# Substitutions in an antibody Fv against a DUF86 domain-containing protein

Target, a DUF86 domain-containing protein from Pseudomonadota: MNTNQLSDRARFLATLRIVAKESAHLEWSQQRLFSQPITPAWVEALDTHPELAERLEAFVSRYGRLQDTIADKLLPRWLRALAERPGSQIEVLNRAEQLGVLEDVSQWLEARQLRNTLIHEYMEDSATFAENIQLAEQYSHLLLATYQRIHNDAATRLNIAPHELPEHTGYPQHDRP

Starting Fv, with VH and VL each numbered sequentially: VH: EVQLVESGGGLVQPGGSLRLSCAASGFTFSDYRMHWVRQAPGKGLEWVASISGRSGSKSYADSVKGRFTISADTSKNTAYLQMNSLRAEDTAVYYCARIGFIKDDYWGQGTLVTVSS VL: DIQMTQSPSSLSASVGDRVTITCRASQSIYYNLAWYQQKPGKAPKLLIYSGNRLQSGVPSRFSGSRSGTDFTLTISSLQPEDFATYYCQQLYTRPHTFGQGTKVEIK

Here is the predicted structure of the unmutated complex.
């Protein structure tokens, strides 16, 4: 009898539902923030347009939250649901790469570093800051794709029925400028 | 400047073996994932395998799984592709690459492998 | 495995023409698609990453777009150096499959 294994599967699914919501929130903020070109002029306008600054802050916060929840909770609980003992965070990331839900740990770490740069970047010039915000859009796609890979893996490797899985993120089919 | 140089290609009979090398420079090898991509004469590109310099984690295309082994020696900044049980359809130019996914790729010049009796 | 269906397999065009090449993924790959240009005897060269982002040093006449699982490479005004073969590659999951290629030939 192993009630902890049944609890591990249930904990994974509960966490997957949380990450599905965090993914939808990030996507909404991404859509709103990147509806305009992010240029050095846009960056310079942040001091006089608090609404734009709030959009940026919400996006960065949701980006960081999604990445943290995936790394700190979802991936270790996924490994426990696979009857593995998760190790350190880097060991969990390396194992996720080996099993195919991460494509490259180095890119994951770059996404984390970029978030840290954006939090502390008020001393950089407007062109560099605009470039980093634009890169954050691309790394947000990496975070969302990681959630999708874990969702798909749950259906195949854990044999979880589609009705027990959260619906897709609602990621827009396409947003053209 | 990032450089990737493949070597070890040549003529080999069906069923034979060959080891390719990809010597890397201009970056911290242990930070990146290295890829092998091949192209048969007159044909398209086919992804073959990849290895993490960080963790040693490996992945293979189904067409080569069980016959090819990717490896790396981080002290030499070199990736390897050991090709066993070679078949005529393995005839190709073999490229090594550092694929960035979000930014910047680097590719070698390729090395030709010909499998023919 | 994710199939990448690239079309057309070849086309003939004149300098100055607008050229459109498409790749369809057999499932959602989000923005995880790259476009490459390859000239005879040379390694592929990255043109577009993340579905729609122009690689540094690539002319602005190249662009990429996504609509669902359909990806498009556009060359707005074809130049003599653009006669080459073009490939898409999905980078969403392993194996990282390529489209079969599109040869762009001079008319």
């Amino acid at each position: 009898m192993n009630t902890n294994q049944l609890s591990d599967r249930a904990r994974f699914l509960a966490t997957l539902r949380i990450v599905a919501k965090e993914s939808a929130h990030l996507e909404w903020s991404q859509q709103r923030l990147f509806s305009q070109p992010i240029t050095p002029a846009w960056v310079e306008a942040l001091d006089t347009h608090p609404e734009l600054a709030e959009r940026l802050e919400a996006f960065v916060s949701r980006y960081g939250r999604l990445q943290d929840t995936i790394a700190d909770k979802l991936l270790p609980r996924w490994l426990r649901a696979l009857a593995e003992r998760p190790g350190s965070q880097i060991e969990v990331l390396n194992r996720a790469e080996q099993l195919g839900v991460l494509e490259d740990v180095s890119q994951w770490l770059e996404a984390r570093q970029l978030r840290n740069t954006l939090i502390h970047e008020y001393m950089e010039d407007s062109a560099t800051f605009a470039e980093n915000i634009q890169l954050a859009e691309q790394y947000s796609h990496l975070l969302l794709a990681t959630y999708q890979r874990i969702h798909n893996d749950a259906a195949t490797r854990l044999n979880i029925a589609p009705h027990e899985l959260p619906e897709h993120t609602g990621y827009p089919q396409h947003d053209r400028p | 400047e990032v450089q990737l140089v493949e070597s070890g290609g040549g003529l080999v009979q069906p069923g034979g073996s060959l080891r390719l090398s990809c010597a890397a420079s201009g970056f911290t090898f242990s930070d990146y994932r290295m890829h092998w991509v091949r192209q048969a004469p007159g044909k398209g590109l086919e992804w073959v395998a990849s290895i993490s310099g960080r963790s040693g984690s490996k992945s293979y295309a189904d067409s080569v799984k069980g016959r090819f082994t990717i490896s790396a020696d981080t002290s030499k900044n070199t990736a390897y592709l050991q090709m066993n049980s070679l078949r005529a359809e393995d005839t190709a130019v073999y490229y090594c690459a550092r694929i960035g996914f979000i930014k910047d790729d680097y590719w070698g010049q390729g090395t030709l492998v010909t499998v023919s009796s | 495995d994710i199939q990448m269906t690239q079309s057309p397999s070849s086309l003939s065009a004149s300098v100055g023409d607008r050229v459109t090449i498409t790749c369809r993924a057999s499932q959602s790959i989000y923005y995880n698609l790259a476009w490459y240009q390859q000239k005879p005897g040379k390694a592929p060269k990255l043109l577009i990453y993340s579905g729609n982002r122009l690689q540094s040093g690539v002319p602005s006449r190249f662009s990429g777009s996504r609509s669902g699982t359909d990806f498009t490479l556009t060359i707005s005004s074809l130049q003599p150096e653009d006669f080459a073969t073009y490939y898409c590659q999905q980078l969403y999951t392993r194996p990282h499959t390529f489209g079969q290629g599109t040869k762009v030939e001079i008319k």

All structures and binding effects here are computed predictions, not experimental measurements.

## Round 1

By your best estimate, does VH S55R/VL Y31L strengthen, weaken or preserve binding?

Result: It greatly weakens predicted binding, so the starting design remains the template, the best design so far. There, VH Ser55 rests against target Asn94 and VL Tyr31 against target His141. The variant cannot be placed reliably, so contacts cannot explain the loss.

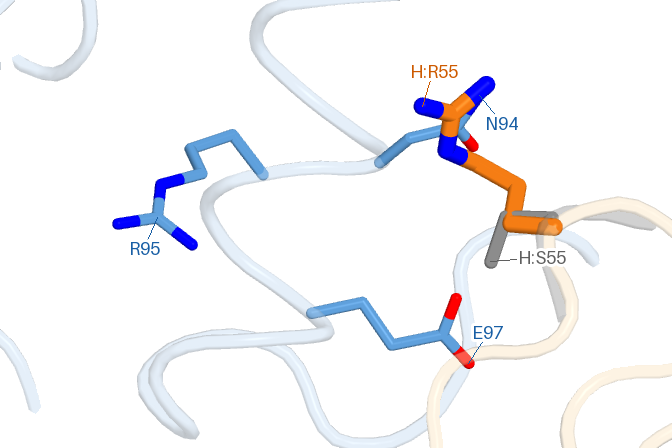
VH S55R, overlaid on the template's pose near Asn94, Arg95 and Glu97, with the old side chain gray, the new one orange and target residues blue. The close-ups each come from a single predicted structure, whose polar contacts are dashed; the discussion ignores those that don't recur across predictions.

## Round 2

Would VH R54Y/VL T93W be a step backward?

Result: Yes, predicted binding worsens. VH Tyr54 keeps arginine's contact with target Val105 and adds Ile90 and Leu109. VL Trp93 reaches target Gly100, Val101 and Arg149, where threonine only grazed Glu103. Lost contacts elsewhere, including VH Gly100's backbone hydrogen bond to target Gln107, may offset this packing.

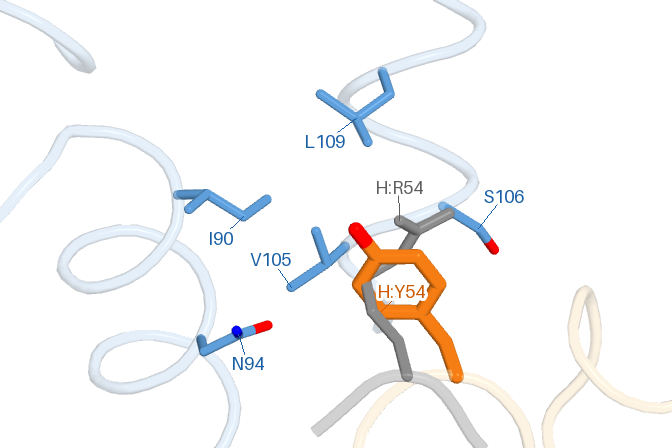
VH R54Y near target Ile90, Val105 and Leu109.

## Round 3

Does VH I99M/VL Y30F improve complementarity with the target?

Result: No, predicted binding is about unchanged, and the template stays. VH position 99 goes from brushing target Gln107 to no lasting contact. VL Phe30 keeps target Gln148 but gives up Leu144 and Tyr171, suggesting those contacts are dispensable here.

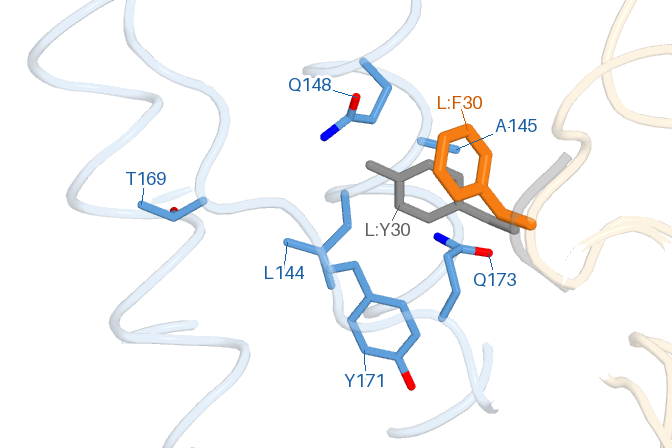
VL Y30F near target Leu144, Gln148 and Tyr171.

## Round 4

Do you estimate that VH G100T/VL R94Q strengthens, weakens or preserves binding?

Result: It weakens it sharply, by this estimate. VL Arg94 forms a salt bridge with target Glu103 and hydrogen bonds to the backbone of Glu97, Leu102 and Glu103. Shorter, neutral glutamine only skims Glu103. VH Thr100 also loses glycine's backbone bond to target Gln107, but the arginine network seems the larger loss.

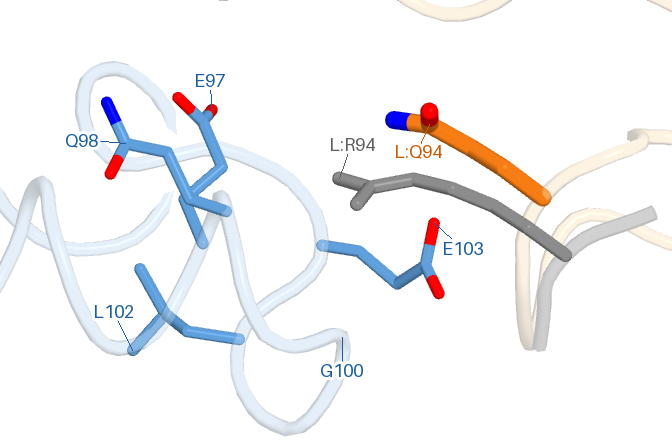
VL R94Q near target Glu97, Leu102 and Glu103.

## Round 5

Would VH S52E/F101Y set the binder back?

Result: Yes, predicted binding is far worse. VH Ser52 hardly reaches target Glu97. Glutamate presses against it and hydrogen-bonds to Ser106, but brings negative charge close to Asp104, probably causing repulsion. VH Tyr101 keeps phenylalanine's contact with target Gln107 but loses Glu103, and the pose shifts.

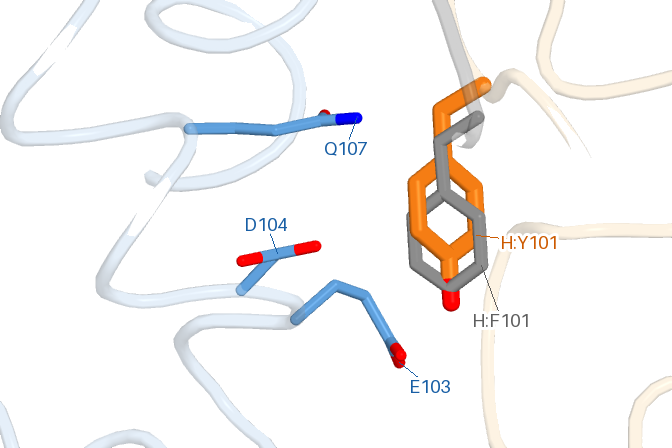
VH F101Y near target Glu103, Asp104 and Gln107.

## Round 6

Does VH F101K/VL Y92D improve the fit at the interface?

Result: No, predicted binding worsens greatly. VH Lys101 abandons the ring's packing on target Glu103 and Gln107 and sits near the like-charged Arg149. VL Asp92 keeps the backbone bond to target Arg149 and adds a salt bridge, but loses tyrosine's packing on Ala145 and Arg149. The new charge pair apparently cannot compensate.

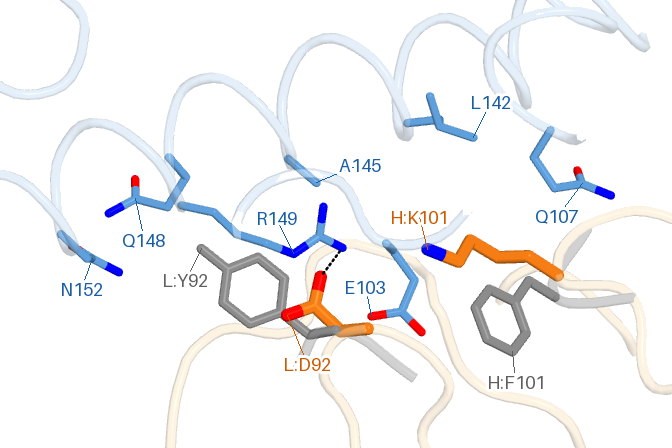
VL Y92D and VH F101K near target Glu103, Gln107, Ala145 and Arg149.

## Round 7

What is your estimate for VL N52G/Y92F: stronger, weaker or preserved binding?

Result: Stronger, by this estimate, and the variant becomes the template. In CDR-L3, VL Phe92 trades target Ala145 for Gln148 while keeping its packing and backbone bond to Arg149. Neighboring VL Leu91 gains a backbone bond to that arginine. The ring may settle better without its hydroxyl. Neither residue at VL 52 holds a lasting target contact, though an indirect effect is possible.

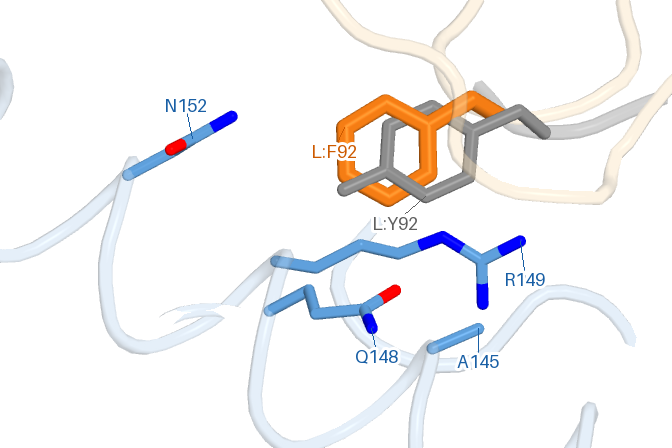
VL Y92F near target Ala145, Gln148 and Arg149.

## Round 8

Would VH Y32G/VL F92W be a step backward?

Result: Yes, predicted binding declines. VL Trp92 retains phenylalanine's contacts and adds target Ala145. VH Gly32 still grazes target Asp104 and Ser106 but no longer Glu110, and VH Phe101 exchanges target Glu103 for Leu142. The contacts give no clear cause, although removing VH Tyr32 might loosen the loops.

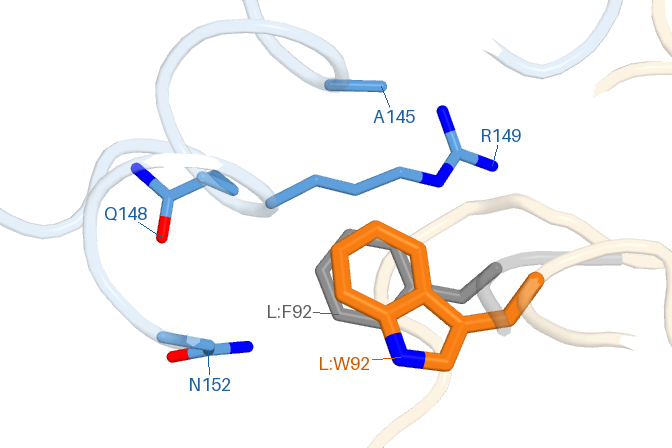
VL F92W near target Ala145, Gln148 and Arg149.

## Round 9

Does VH S57I/G100L improve complementarity?

Result: No, predicted binding stays about level, and the template is kept. VH Ile57 extends serine's contact with target Gln98 to Asn94 and Glu97. VH Leu100 lies against target Gln107, which glycine now only brushes. Losses at target Asn94 (from VH Ser55), His141 and Gln138 may cancel these gains.

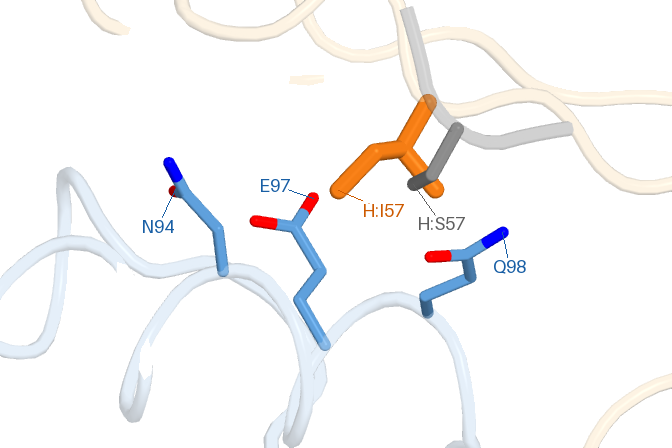
VH S57I near target Asn94, Glu97 and Gln98.

## Round 10

Is VH S52G/R54D likely to strengthen, weaken or preserve binding?

Result: It weakens it, by this estimate. VH Gly52, like serine, scarcely meets target Glu97. In the template, VH Arg54 lies against target Val105 and hydrogen-bonds to Ser106. Aspartate does neither, probably being too short, and its charge may suit this acidic neighborhood poorly.

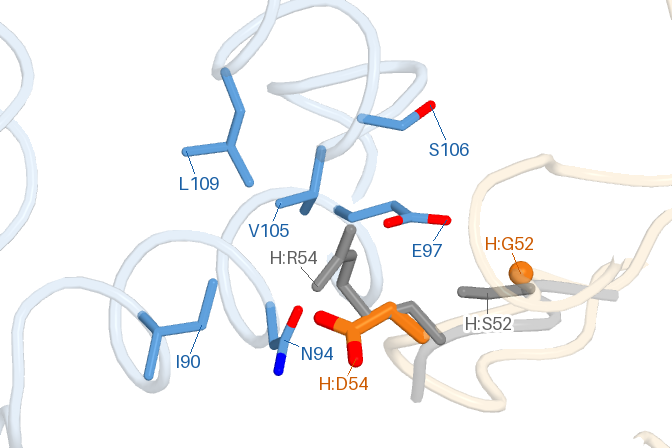
VH R54D and S52G near target Glu97, Val105 and Ser106.

## Round 11

Would VH R33Q/VL Y31H lose ground?

Result: Yes, predicted binding worsens. VH Gln33 replaces a salt bridge to target Glu97 with hydrogen bonds to Glu97 and the Glu103 backbone. VL His31 keeps tyrosine's contacts with target Tyr171 and Asp175 but loses His141. Either the missing charge or the smaller ring could be responsible.

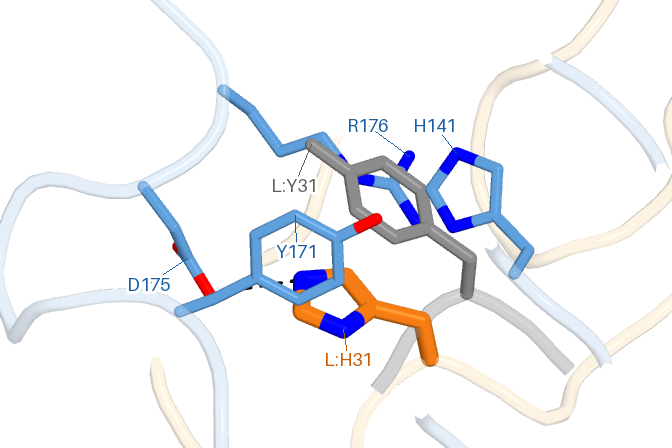
VL Y31H near target His141, Tyr171 and Asp175.

## Round 12

Does VH G100Y/VL R53T improve complementarity with the target?

Result: Yes, predicted binding improves, making this the template. Where glycine only brushed target Gln107, VH Tyr100 in CDR-H3 packs against Gln107 and Glu110, bonds to Gln107 through its backbone and hydrogen-bonds to Glu110. Tyrosine offers reach and a polar tip, a combination that threonine and leucine lack. VL Thr53 keeps arginine's packing on target Gln138 and adds a hydrogen bond, so both substitutions may contribute.

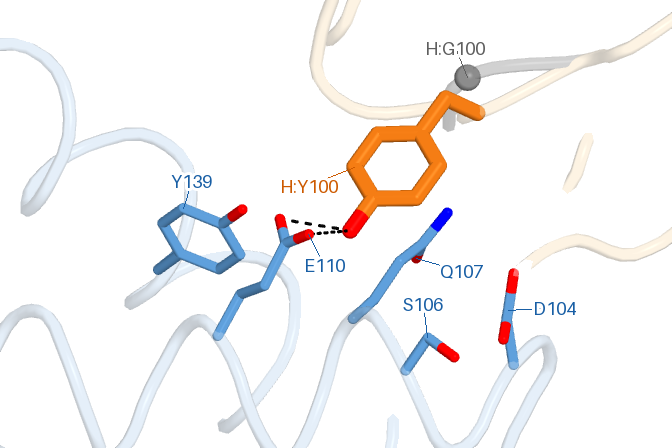
VH G100Y near target Gln107 and Glu110.

## Round 13

By your estimate, does VH R54I/S57A strengthen, weaken or preserve binding?

Result: It weakens predicted binding. VH Ile54 touches target Val105 and Ser106 but cannot supply arginine's hydrogen bond. VH Ala57 keeps serine's contact with target Gln98, while VH Arg33 loses a salt bridge to target Glu103. With tyrosine and aspartate also in poorer variants, VH 54 may prefer a long, positive side chain.

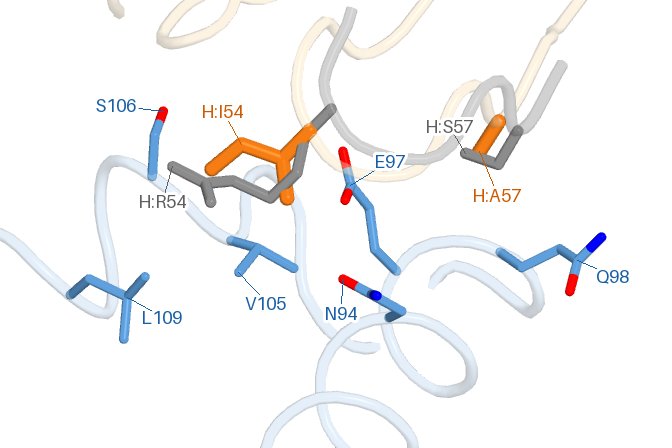
VH R54I and S57A near target Gln98, Val105 and Ser106.

## Round 14

Would VH D31N/VL Y30L be a step backward?

Result: Yes, predicted binding worsens. The Fv adopts a different pose. VH position 31 trades a backbone bond to target Ser106 for contact with Leu135. VL Leu30 keeps target Gln148 and meets Arg149 and Asn152, but loses tyrosine's packing and hydrogen bond with Thr169. Since phenylalanine was tolerated earlier, the ring may matter more than the hydroxyl.

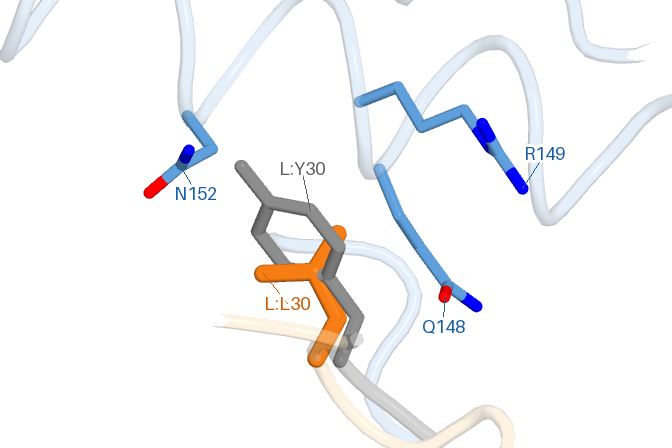
VL Y30L, with the old binder overlaid on the new pose, near target Gln148, Arg149 and Asn152.

## Round 15

Does VH I102S/VL R94Q improve the fit?

Result: No, predicted binding is much worse. VH Ile102 nestles against target Gln138, Tyr139 and Leu142, whereas small, polar serine only skims Gln138. VL Gln94 again forfeits the salt bridge to target Glu103 and the backbone bonds nearby. Both losses plausibly matter.

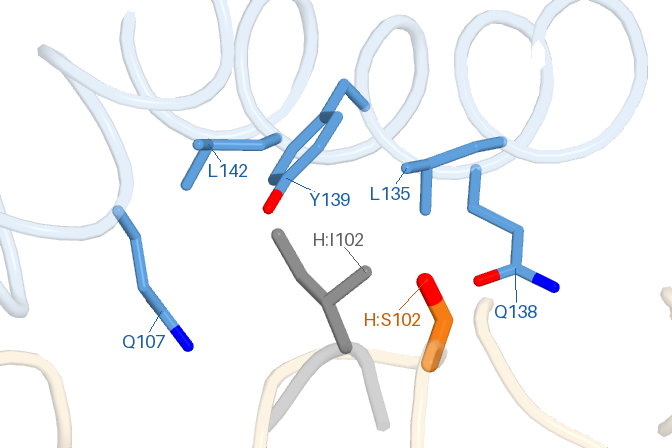
VH I102S near target Gln138, Tyr139 and Leu142.

## What this target wants from a binder

The best design comes from round 12 and carries VH G100Y and VL N52G/R53T/Y92F. It is predicted to bind better than the starting Fv, with a confidently modelled interface.

Final sequence: VH: EVQLVESGGGLVQPGGSLRLSCAASGFTFSDYRMHWVRQAPGKGLEWVASISGRSGSKSYADSVKGRFTISADTSKNTAYLQMNSLRAEDTAVYYCARIYFIKDDYWGQGTLVTVSS VL: DIQMTQSPSSLSASVGDRVTITCRASQSIYYNLAWYQQKPGKAPKLLIYSGGTLQSGVPSRFSGSRSGTDFTLTISSLQPEDFATYYCQQLFTRPHTFGQGTKVEIK

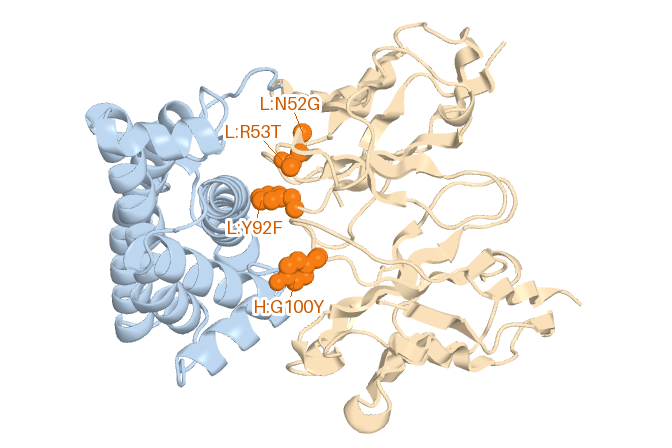
The final complex, with the target pale blue, the binder pale orange and side chains that differ from the start as orange spheres.

Substitutions were tested in pairs, so preferences at single positions are inferences. The predictions favor arginine at VL 94 and VH 33, facing target Glu97 and Glu103, and at VH 54, beside target Val105 and Ser106.

In CDR-H3, they favor VH Tyr100 reaching target Gln107 and Glu110, VH Phe101 against target Glu103, and hydrophobic VH Ile102 against target Tyr139 and Leu142. On the light chain, they favor VL Phe92 beside target Gln148 and Arg149, small, polar VL Thr53 at target Gln138, an aromatic ring at VL 30 and tyrosine at VL 31.

They argue against neutralizing those arginines, adding acidic residues at VH 52 or 54, replacing the rings at VH 101 and VL 92 with charges, or shrinking VH Ile102. Extra packing alone does not reliably improve predicted binding; the favored designs add hydrogen bonds while keeping the charged and hydrophobic anchors.